Minibinder designs against E. coli 2-hydroxy-3-oxopropionate reductase

The surface that this binder covered on Escherichia coli 2-hydroxy-3-oxopropionate reductase was largely hydrophobic, made up of a methionine-rich helix, the neighboring strands and several loops. The 66-residue binder met it with helices 1 and 3 and the loop following helix 1. All structures here were modeled, so every effect on binding is a prediction rather than a measurement.

Target sequence: MKLGFIGLGIMGTPMAINLARADHQLHVTTIGPVADELLSLGAVSVETARQVTDASDIIFIMVPDTPQVEDVLFGENGCTKASLKGKTIVDMSSISPIETKRFARQVNETGRRLSRCASLRR

Starting binder: MKNEVFEQMLKFLKALSYEKGPIYEDVEKAFKKYLKEYKDGKITDKEVIDLFSKDIMDIIIKFILQ

The predicted pose of the binder on its target:
């Protein structure tokens, strides 16, 4: 199973390391440097959310706030600029369910549902 | 516990609590367990981060794949 991880901050980095330790093939992107431990575990650093999405079956997002989630999803090199068929996007960022539902609706207009941890109540 | 890491852990749990979806109780249980172990001196703050992050990812992946 191919996994993507977007956002390698204080919580994102240990989450991604856990995935790499479990021997998942992992493509990552973040602003700033990628932790040496993550690279030594075989994670592949790419430059854009689109590239992470293209390389992955499940894409995790862990970024600071609503504007960053919006850019990751819909920005110039965002996830929705890749082919989303058969892929799952999991937004783990600490944003409100209202914003998550709005983003999920926008992703669905491109033919794929956005999933976040809390939104799995469907 | 007041450091930036614990604040981020609390922020994550609070975001899940807003609509208390299917993984909320599992994540809350893990958070309370590791917080207690930290307060009891059984694990370090680094271990709290690693263990909580592991449990979160295990819970999410299990839920997605079921």
């Amino acid at each position: 199973m191919k996994l993507g991880f977007i956002g390698l901050g204080i919580m994102g980095t240990p989450m991604a390391i856990n995935l790499a330790r479990a021997d998942h093939q992992l493509h990552v992107t973040t602003i700033g440097p990628v932790a040496d431990e993550l690279l030594s575990l075989g994670a592949v650093s790419v430059e854009t959310a689109r590239q992470v999405t293209d390389a992955s079956d499940i894409i995790f997002i862990m970024v600071p706030d609503t504007p960053q989630v919006e850019d990751v999803l819909f920005g110039e090199n965002g996830c929705t600029k890749a082919s989303l068929k058969g892929k799952t996007i999991v937004d783990m960022s600490s944003i409100s369910p209202i914003e998550t539902k709005r983003f999920a609706r926008q992703v669905n207009e491109t033919g794929r549902r956005l999933s976040r941890c809390a939104s799995l109540r469907r | 516990m007041k450091n930036e890491v614990f604040e981020q852990m609390l922020k994550f749990l609070k975001a899940l609590s807003y609509e208390k979806g299917p993984i909320y109780e599992d994540v809350e249980k893990a958070f309370k367990k590791y917080l207690k172990e930290y307060k009891d001196g059984k694990i370090t703050d680094k271990e709290v981060i690693d263990l909580f992050s592991k449990d979160i990812m295990d819970i999410i992946i299990k839920f997605i794949l079921q």

Design 1. With K11E in helix 1, the complex was predicted to form about as readily as with the starting binder. The lysine had hydrogen-bonded to the backbone of target P64 and packed against target S94, whereas glutamate only grazed S94. Those contacts apparently contributed little, and the starting binder remained the best design so far.

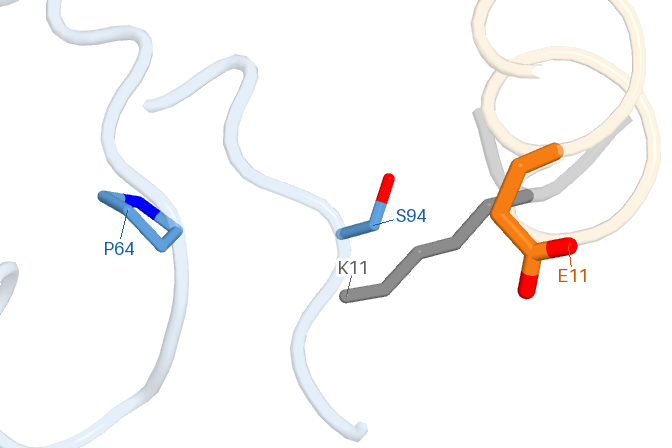
K11E beside target P64 and S94, with the old side chain gray, the new one orange and target residues blue. Here and below, any dashes link polar atoms that lie close in one sampled model; a bond that most other predictions lack is treated as absent in the text.

Design 2. Y18P/M57F/I64P lowered predicted affinity sharply. The original side chains had covered target P97, the target's M15, L19, F60 and M92 cluster, and target I58 and V90, respectively. The variant could not be placed reliably on the target. Proline at binder position 64 may have disrupted helix 3, though the three effects could not be separated.

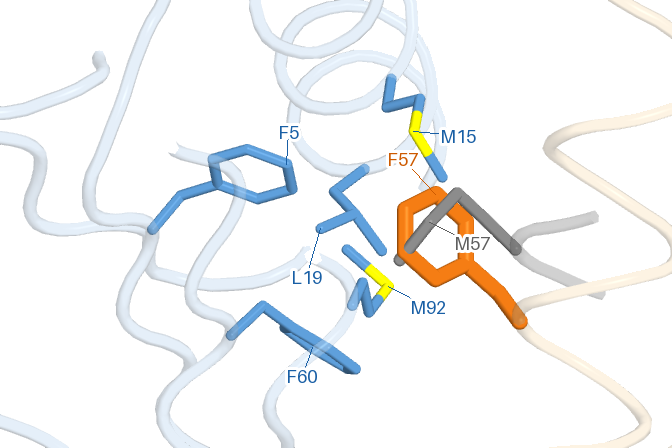
M57F with target F5, M15, L19, F60 and M92.

Design 3. In the presence of V5T/A15I/S53G, modeled binding appeared diminished. Binder position 5 stayed peripheral, and the isoleucine added target I95 to its contact with S94. Binder S53 had rested on target P14 and M15, but glycine merely brushed M15, and binder K11 lost its hydrogen bond. Thinner packing and a more flexible helix 3 may have outweighed the contacts gained.

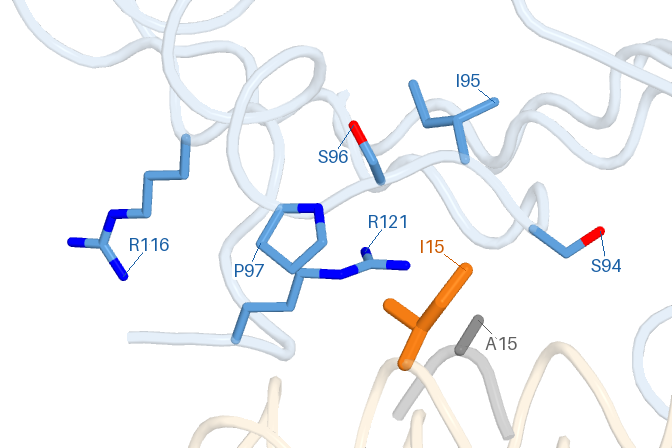
A15I near target S94, I95, P97 and R121.

Design 4. E19K/I23F/D50E came out probably looser than the best design so far. In the binder's loop, E19 had formed a salt bridge with target K101 and lain against target P97 and R121. Lysine gave up all three, while binder F23 and E50 made only glancing contacts. New packing on target L120 and R121 appeared elsewhere, and no single substitution could be blamed.

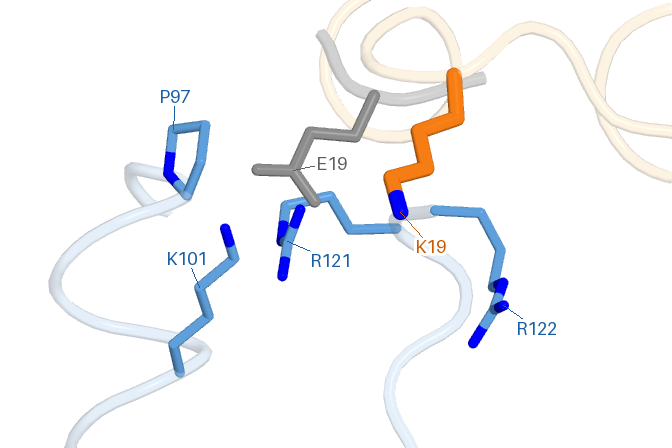
E19K with target P97, K101, R121 and R122.

Design 5. With M9V/L16Q/I64E, the complex was expected to form about as readily, and the best design so far stood. Binder positions 9 and 16 had little hold on the target before or after. At position 64, glutamate kept target V90 but lost I58. A new salt bridge between binder K11 and target D65 may have offset some lost packing.

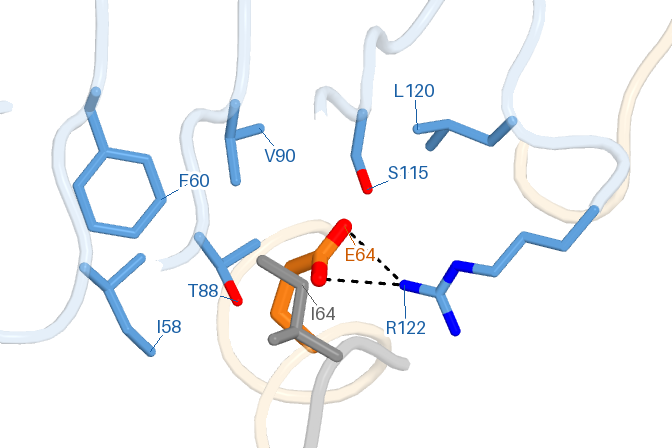
I64E near target I58, F60 and V90.

Design 6. I56D alone cut predicted affinity severely. The isoleucine in helix 3 had packed against target M15, and with aspartate the model found no dependable binding arrangement. Burying a charge against methionine is costly, and aspartate also favors helices poorly, so both the interface and the fold may have suffered.

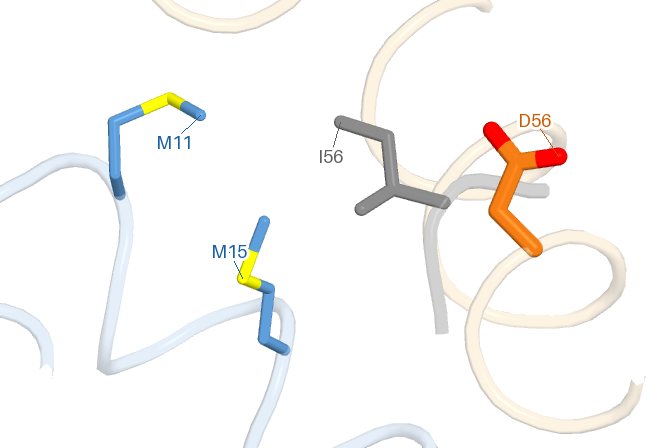
I56D beside target M11 and M15.

Design 7. Under E4D/M57F/F63L, predicted binding appeared weaker. Binder D4 still met target I10, F57 kept the methionine's partners and added target F5, and L63 extended from target L120 to R121 and R122. However, binder K11, S53 and I64 lost their contacts with target P64, P14 and V90, respectively. The rigid ring may have shifted the binder's seating, although it was not tested alone.

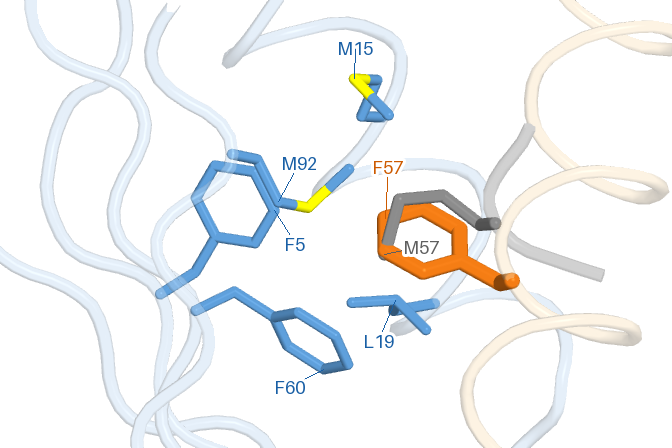
M57F among target F5, M15, L19, F60 and M92.

Design 8. Q8A was modeled as probably tighter than the starting binder. The glutamine in helix 1 had lain against target M11, while alanine packed on target I10. A small, helix-favoring residue plausibly suited this greasy patch better than a long polar one and let the helix settle against it. This became the best design so far, and Q8A was carried forward.

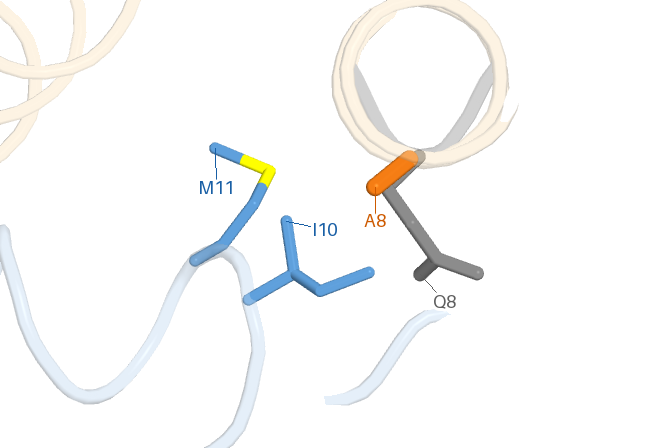
Q8A next to target I10 and M11.

Design 9. With E4D/K11Y/A15P, the complex was predicted to form far less readily. Binder D4 lost target I10, and F12 lost target M11. The tyrosine preserved the lysine's contacts, and the proline kept target S94 and made a backbone hydrogen bond to target R121. These modest changes hardly explained so large a drop, but proline may have strained helix 1.

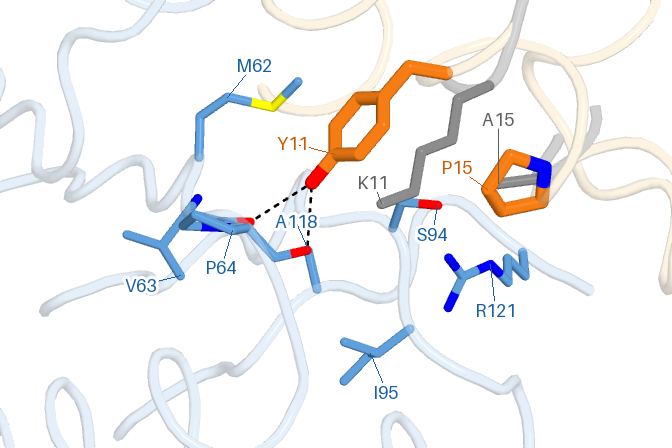
K11Y and A15P near target P64, S94 and R121.

Design 10. M57L by itself greatly reduced predicted affinity. Methionine had reached from helix 3 to target M15, L19, F60 and M92, but leucine touched only the first two. Binder F12, F63 and I64 each lost a contact as well. Hydrophobicity alone was evidently insufficient here, and the shorter, branched side chain seemed unable to reach the far side of the pocket.

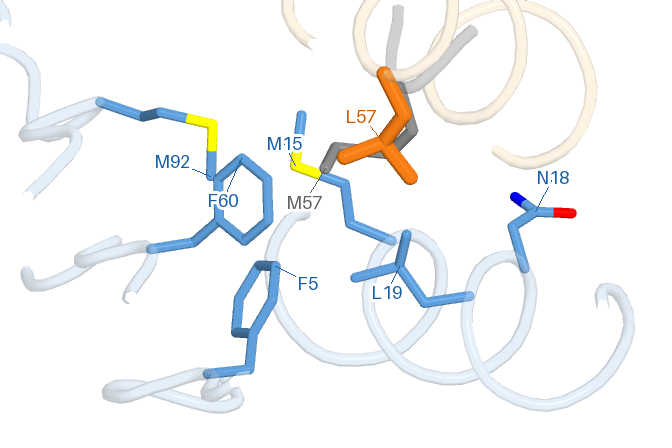
M57L with target M15, L19, F60 and M92.

Design 11. In the presence of E4A/F12A/L16F, modeled binding appeared much diminished. Binder F12 had spanned four target methionines, M11, M15, M62 and M92, of which alanine kept only M11. Binder A4 drew back from target I10, while F16 found target C117. Aromatic rings pack well against methionine, making the loss of the ring at position 12 the likeliest cause, though it was not isolated.

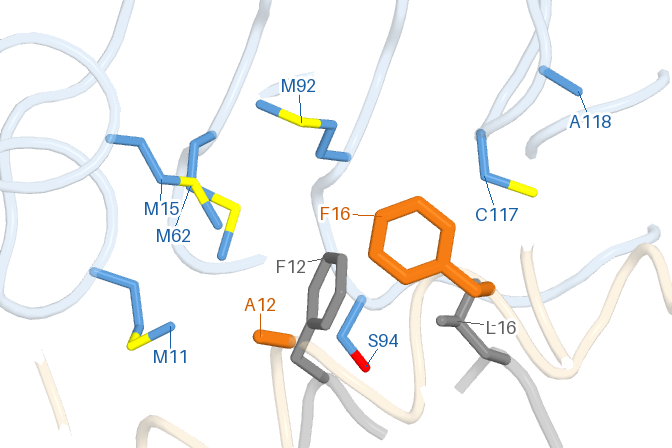
F12A and L16F near target M11, M15, M62, M92 and C117.

Design 12. I60W was probably looser in the model than the best design so far. The isoleucine in helix 3 had packed on target M92, and tryptophan added target F60, V90 and L120. The wider contact did not account for the decline, which may have reflected crowding by the bulky ring.

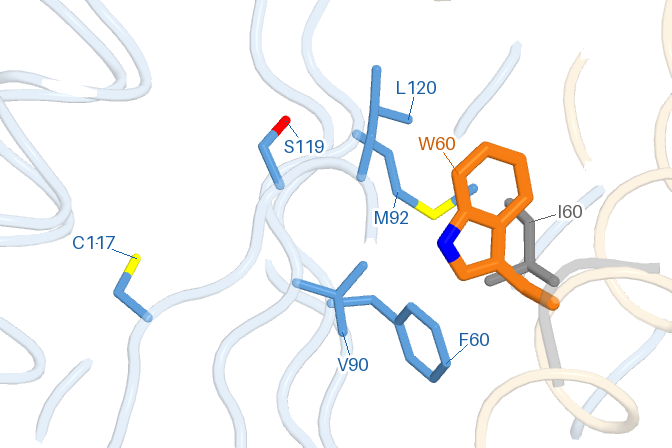
I60W among target F60, V90, M92 and L120.

Design 13. With M9L/L16S/M57I, the complex was expected to form much less readily. Binder positions 9 and 16 lost contacts that had been faint anyway. At position 57, isoleucine retained only target L19 of the methionine's four partners, and binder A8 and I49 came away from target I10 and M11, respectively. As with leucine, a branched side chain seemed to fill the pocket poorly.

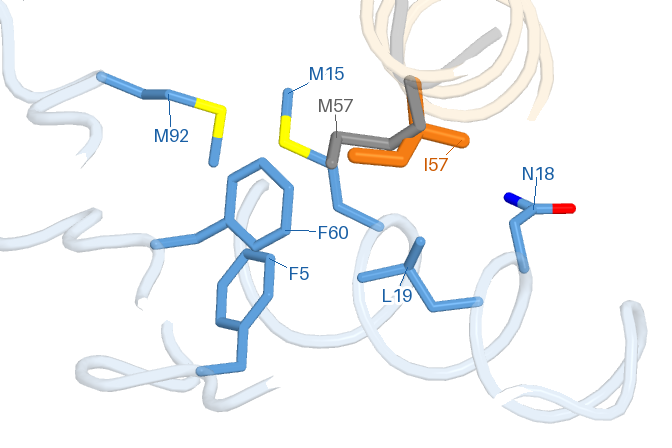
M57I with target M15, L19, F60 and M92.

Design 14. A15N/L16G/I60P brought predicted affinity down steeply, leaving no trustworthy model of the complex. Binder A15 had sat against target S94, L16 had skimmed target R121, and I60 had packed on target M92. All three replacements are poor helix formers, so both contacting helices may have been destabilized.

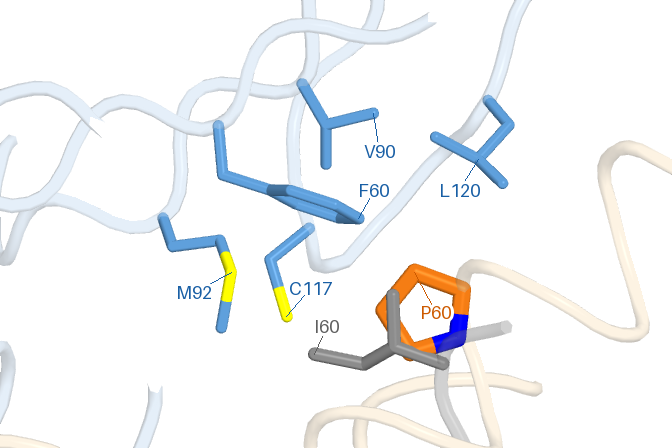
I60P near target F60, V90 and M92.

Design 15. Given L16M/M57W/I64Y, computed binding appeared greatly weakened. Binder M16 remained marginal. W57 kept the methionine's partners, added target F5 and N18, and hydrogen-bonded to the backbone of target M15. Binder Y64 left target F60 and V90 for backbone hydrogen bonds to target S119 and L120. Binder F12, F63 and L65 each lost a partner, suggesting that the two large rings displaced the surrounding packing.

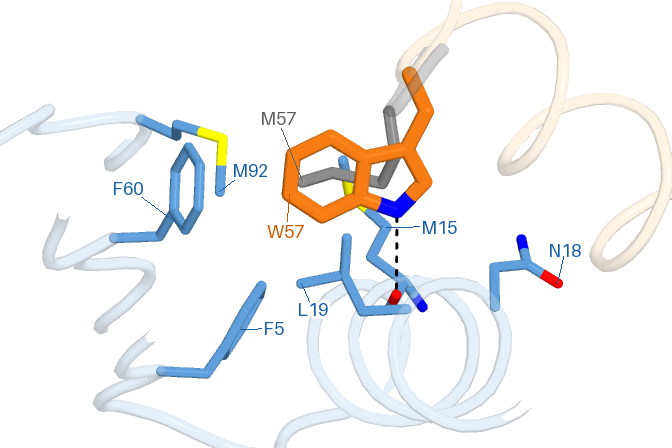
M57W among target F5, M15, N18, L19, F60 and M92.

Design 16. E4K/E19K/I49L was predicted to be probably tighter than the best design so far. Binder K4 loosened its contact with target I10, K19 gave up the salt bridge to target K101, and L49 kept target I10 and P14 while releasing M11. Elsewhere, binder L16 and P22 gained packing on target L120 and R121, respectively, and binder K46 paired with target E37. The benefit may have come from this resettling, but no one substitution could be credited. All three were carried forward in the new best design so far.

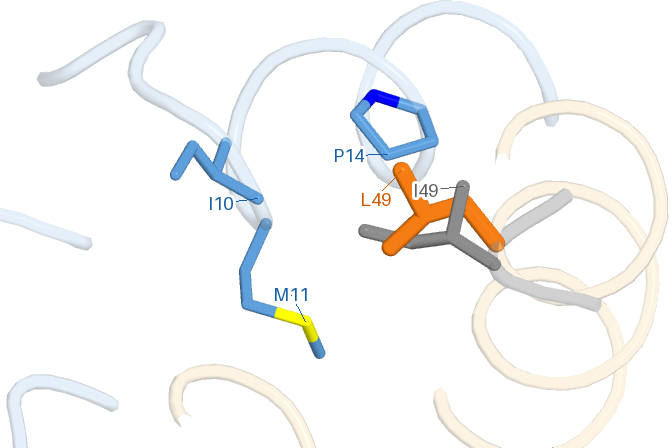
I49L beside target I10, M11 and P14.

Design 17. With G21V in the binder's loop, the complex was predicted to form less readily. Glycine had only skirted target L120 and R122. Valine packed on L120, but the backbone hydrogen bond from binder A15 to target R121 disappeared. The loop may have needed a backbone shape that glycine adopts more easily.

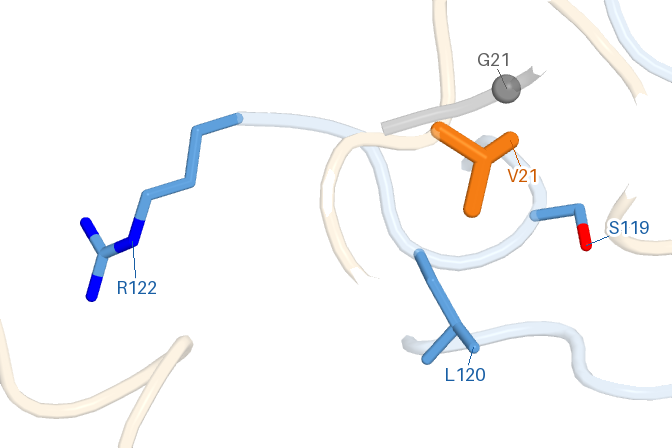
G21V near target S119, L120 and R122.

Design 18. Y18F left predicted affinity essentially unchanged and was not kept. Either ring in this binder loop position packed on target P97, suggesting that the hydroxyl added little. Binder L65 lost target M1 at no evident cost.

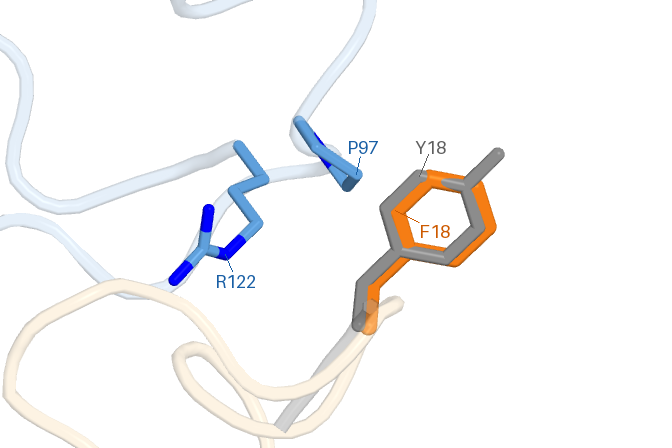
Y18F with target P97 and R122.

Design 19. In the presence of L16V/K20Y/K46R, modeled binding appeared reduced. Binder V16 lost the leucine's packing on target L120, while R46 kept the salt bridge to target E37. Binder K20 had been nearly free, but tyrosine reached target M92, L120 and the backbone of D91, and binder K19 also paired with D91. This apparent rearrangement cost the binder's A15 hydrogen bond and some P22 and L49 packing, perhaps outweighing the gains.

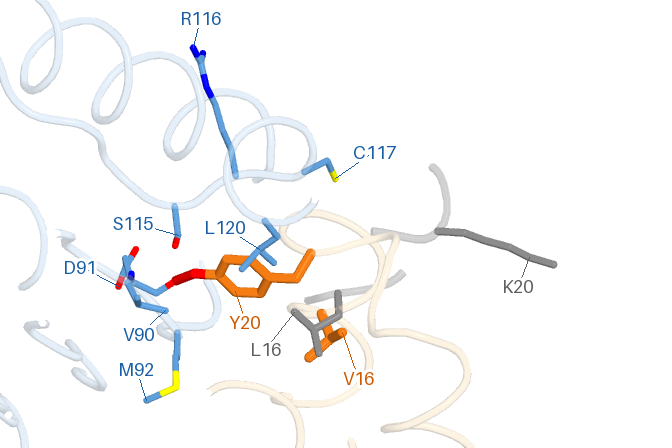
K20Y and L16V near target D91, M92 and L120, with the old binder laid onto the new pose.

The best design overall was design 16, carrying E4K/Q8A/E19K/I49L. It had a confidently modeled interface and was predicted to bind far better than the starting binder.

Final binder: MKNKVFEAMLKFLKALSYKKGPIYEDVEKAFKKYLKEYKDGKITDKEVLDLFSKDIMDIIIKFILQ

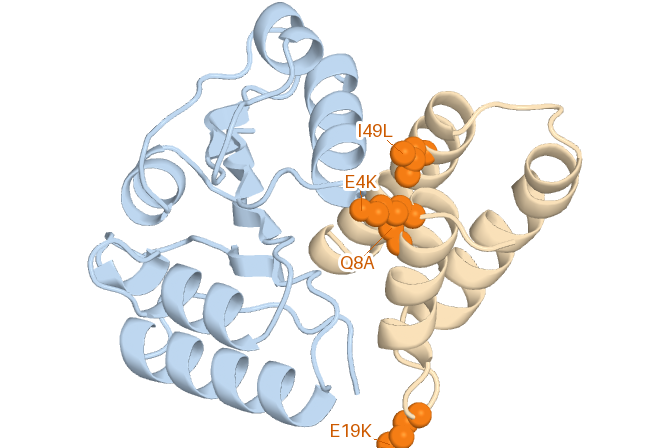
The final complex, with the target pale blue, the binder pale orange and side chains that differ from the start as orange spheres.

The predictions favored a closely fitted hydrophobic core. Binder position 57 did best with a long, flexible methionine reaching target M15, L19, F60 and M92. The other core preferences were an aromatic F12 against the target's methionines, a nonpolar I56 on target M15, and a moderately sized I60 on target M92 and L120.

Around that core, the models favored a small alanine at binder position 8 against target I10 and M11, and glycine at loop position 21. The best design also had binder L16 and P22 on target L120, L49 on target I10 and P14, and salt bridges from binder K46 and D50 to target E37 and R21, though none was tested alone. Binder position 11 tolerated a charge reversal, and position 18 accepted tyrosine or phenylalanine.

The predictions argued against a charge at binder position 56, branched or aromatic replacements at 57, tryptophan at 60 and proline within the contacting helices, although the evidence on proline and most replacements at 57 came from combined substitutions. Larger side chains often touched more of the target while lowering predicted affinity, so fit appeared to matter more than added contact.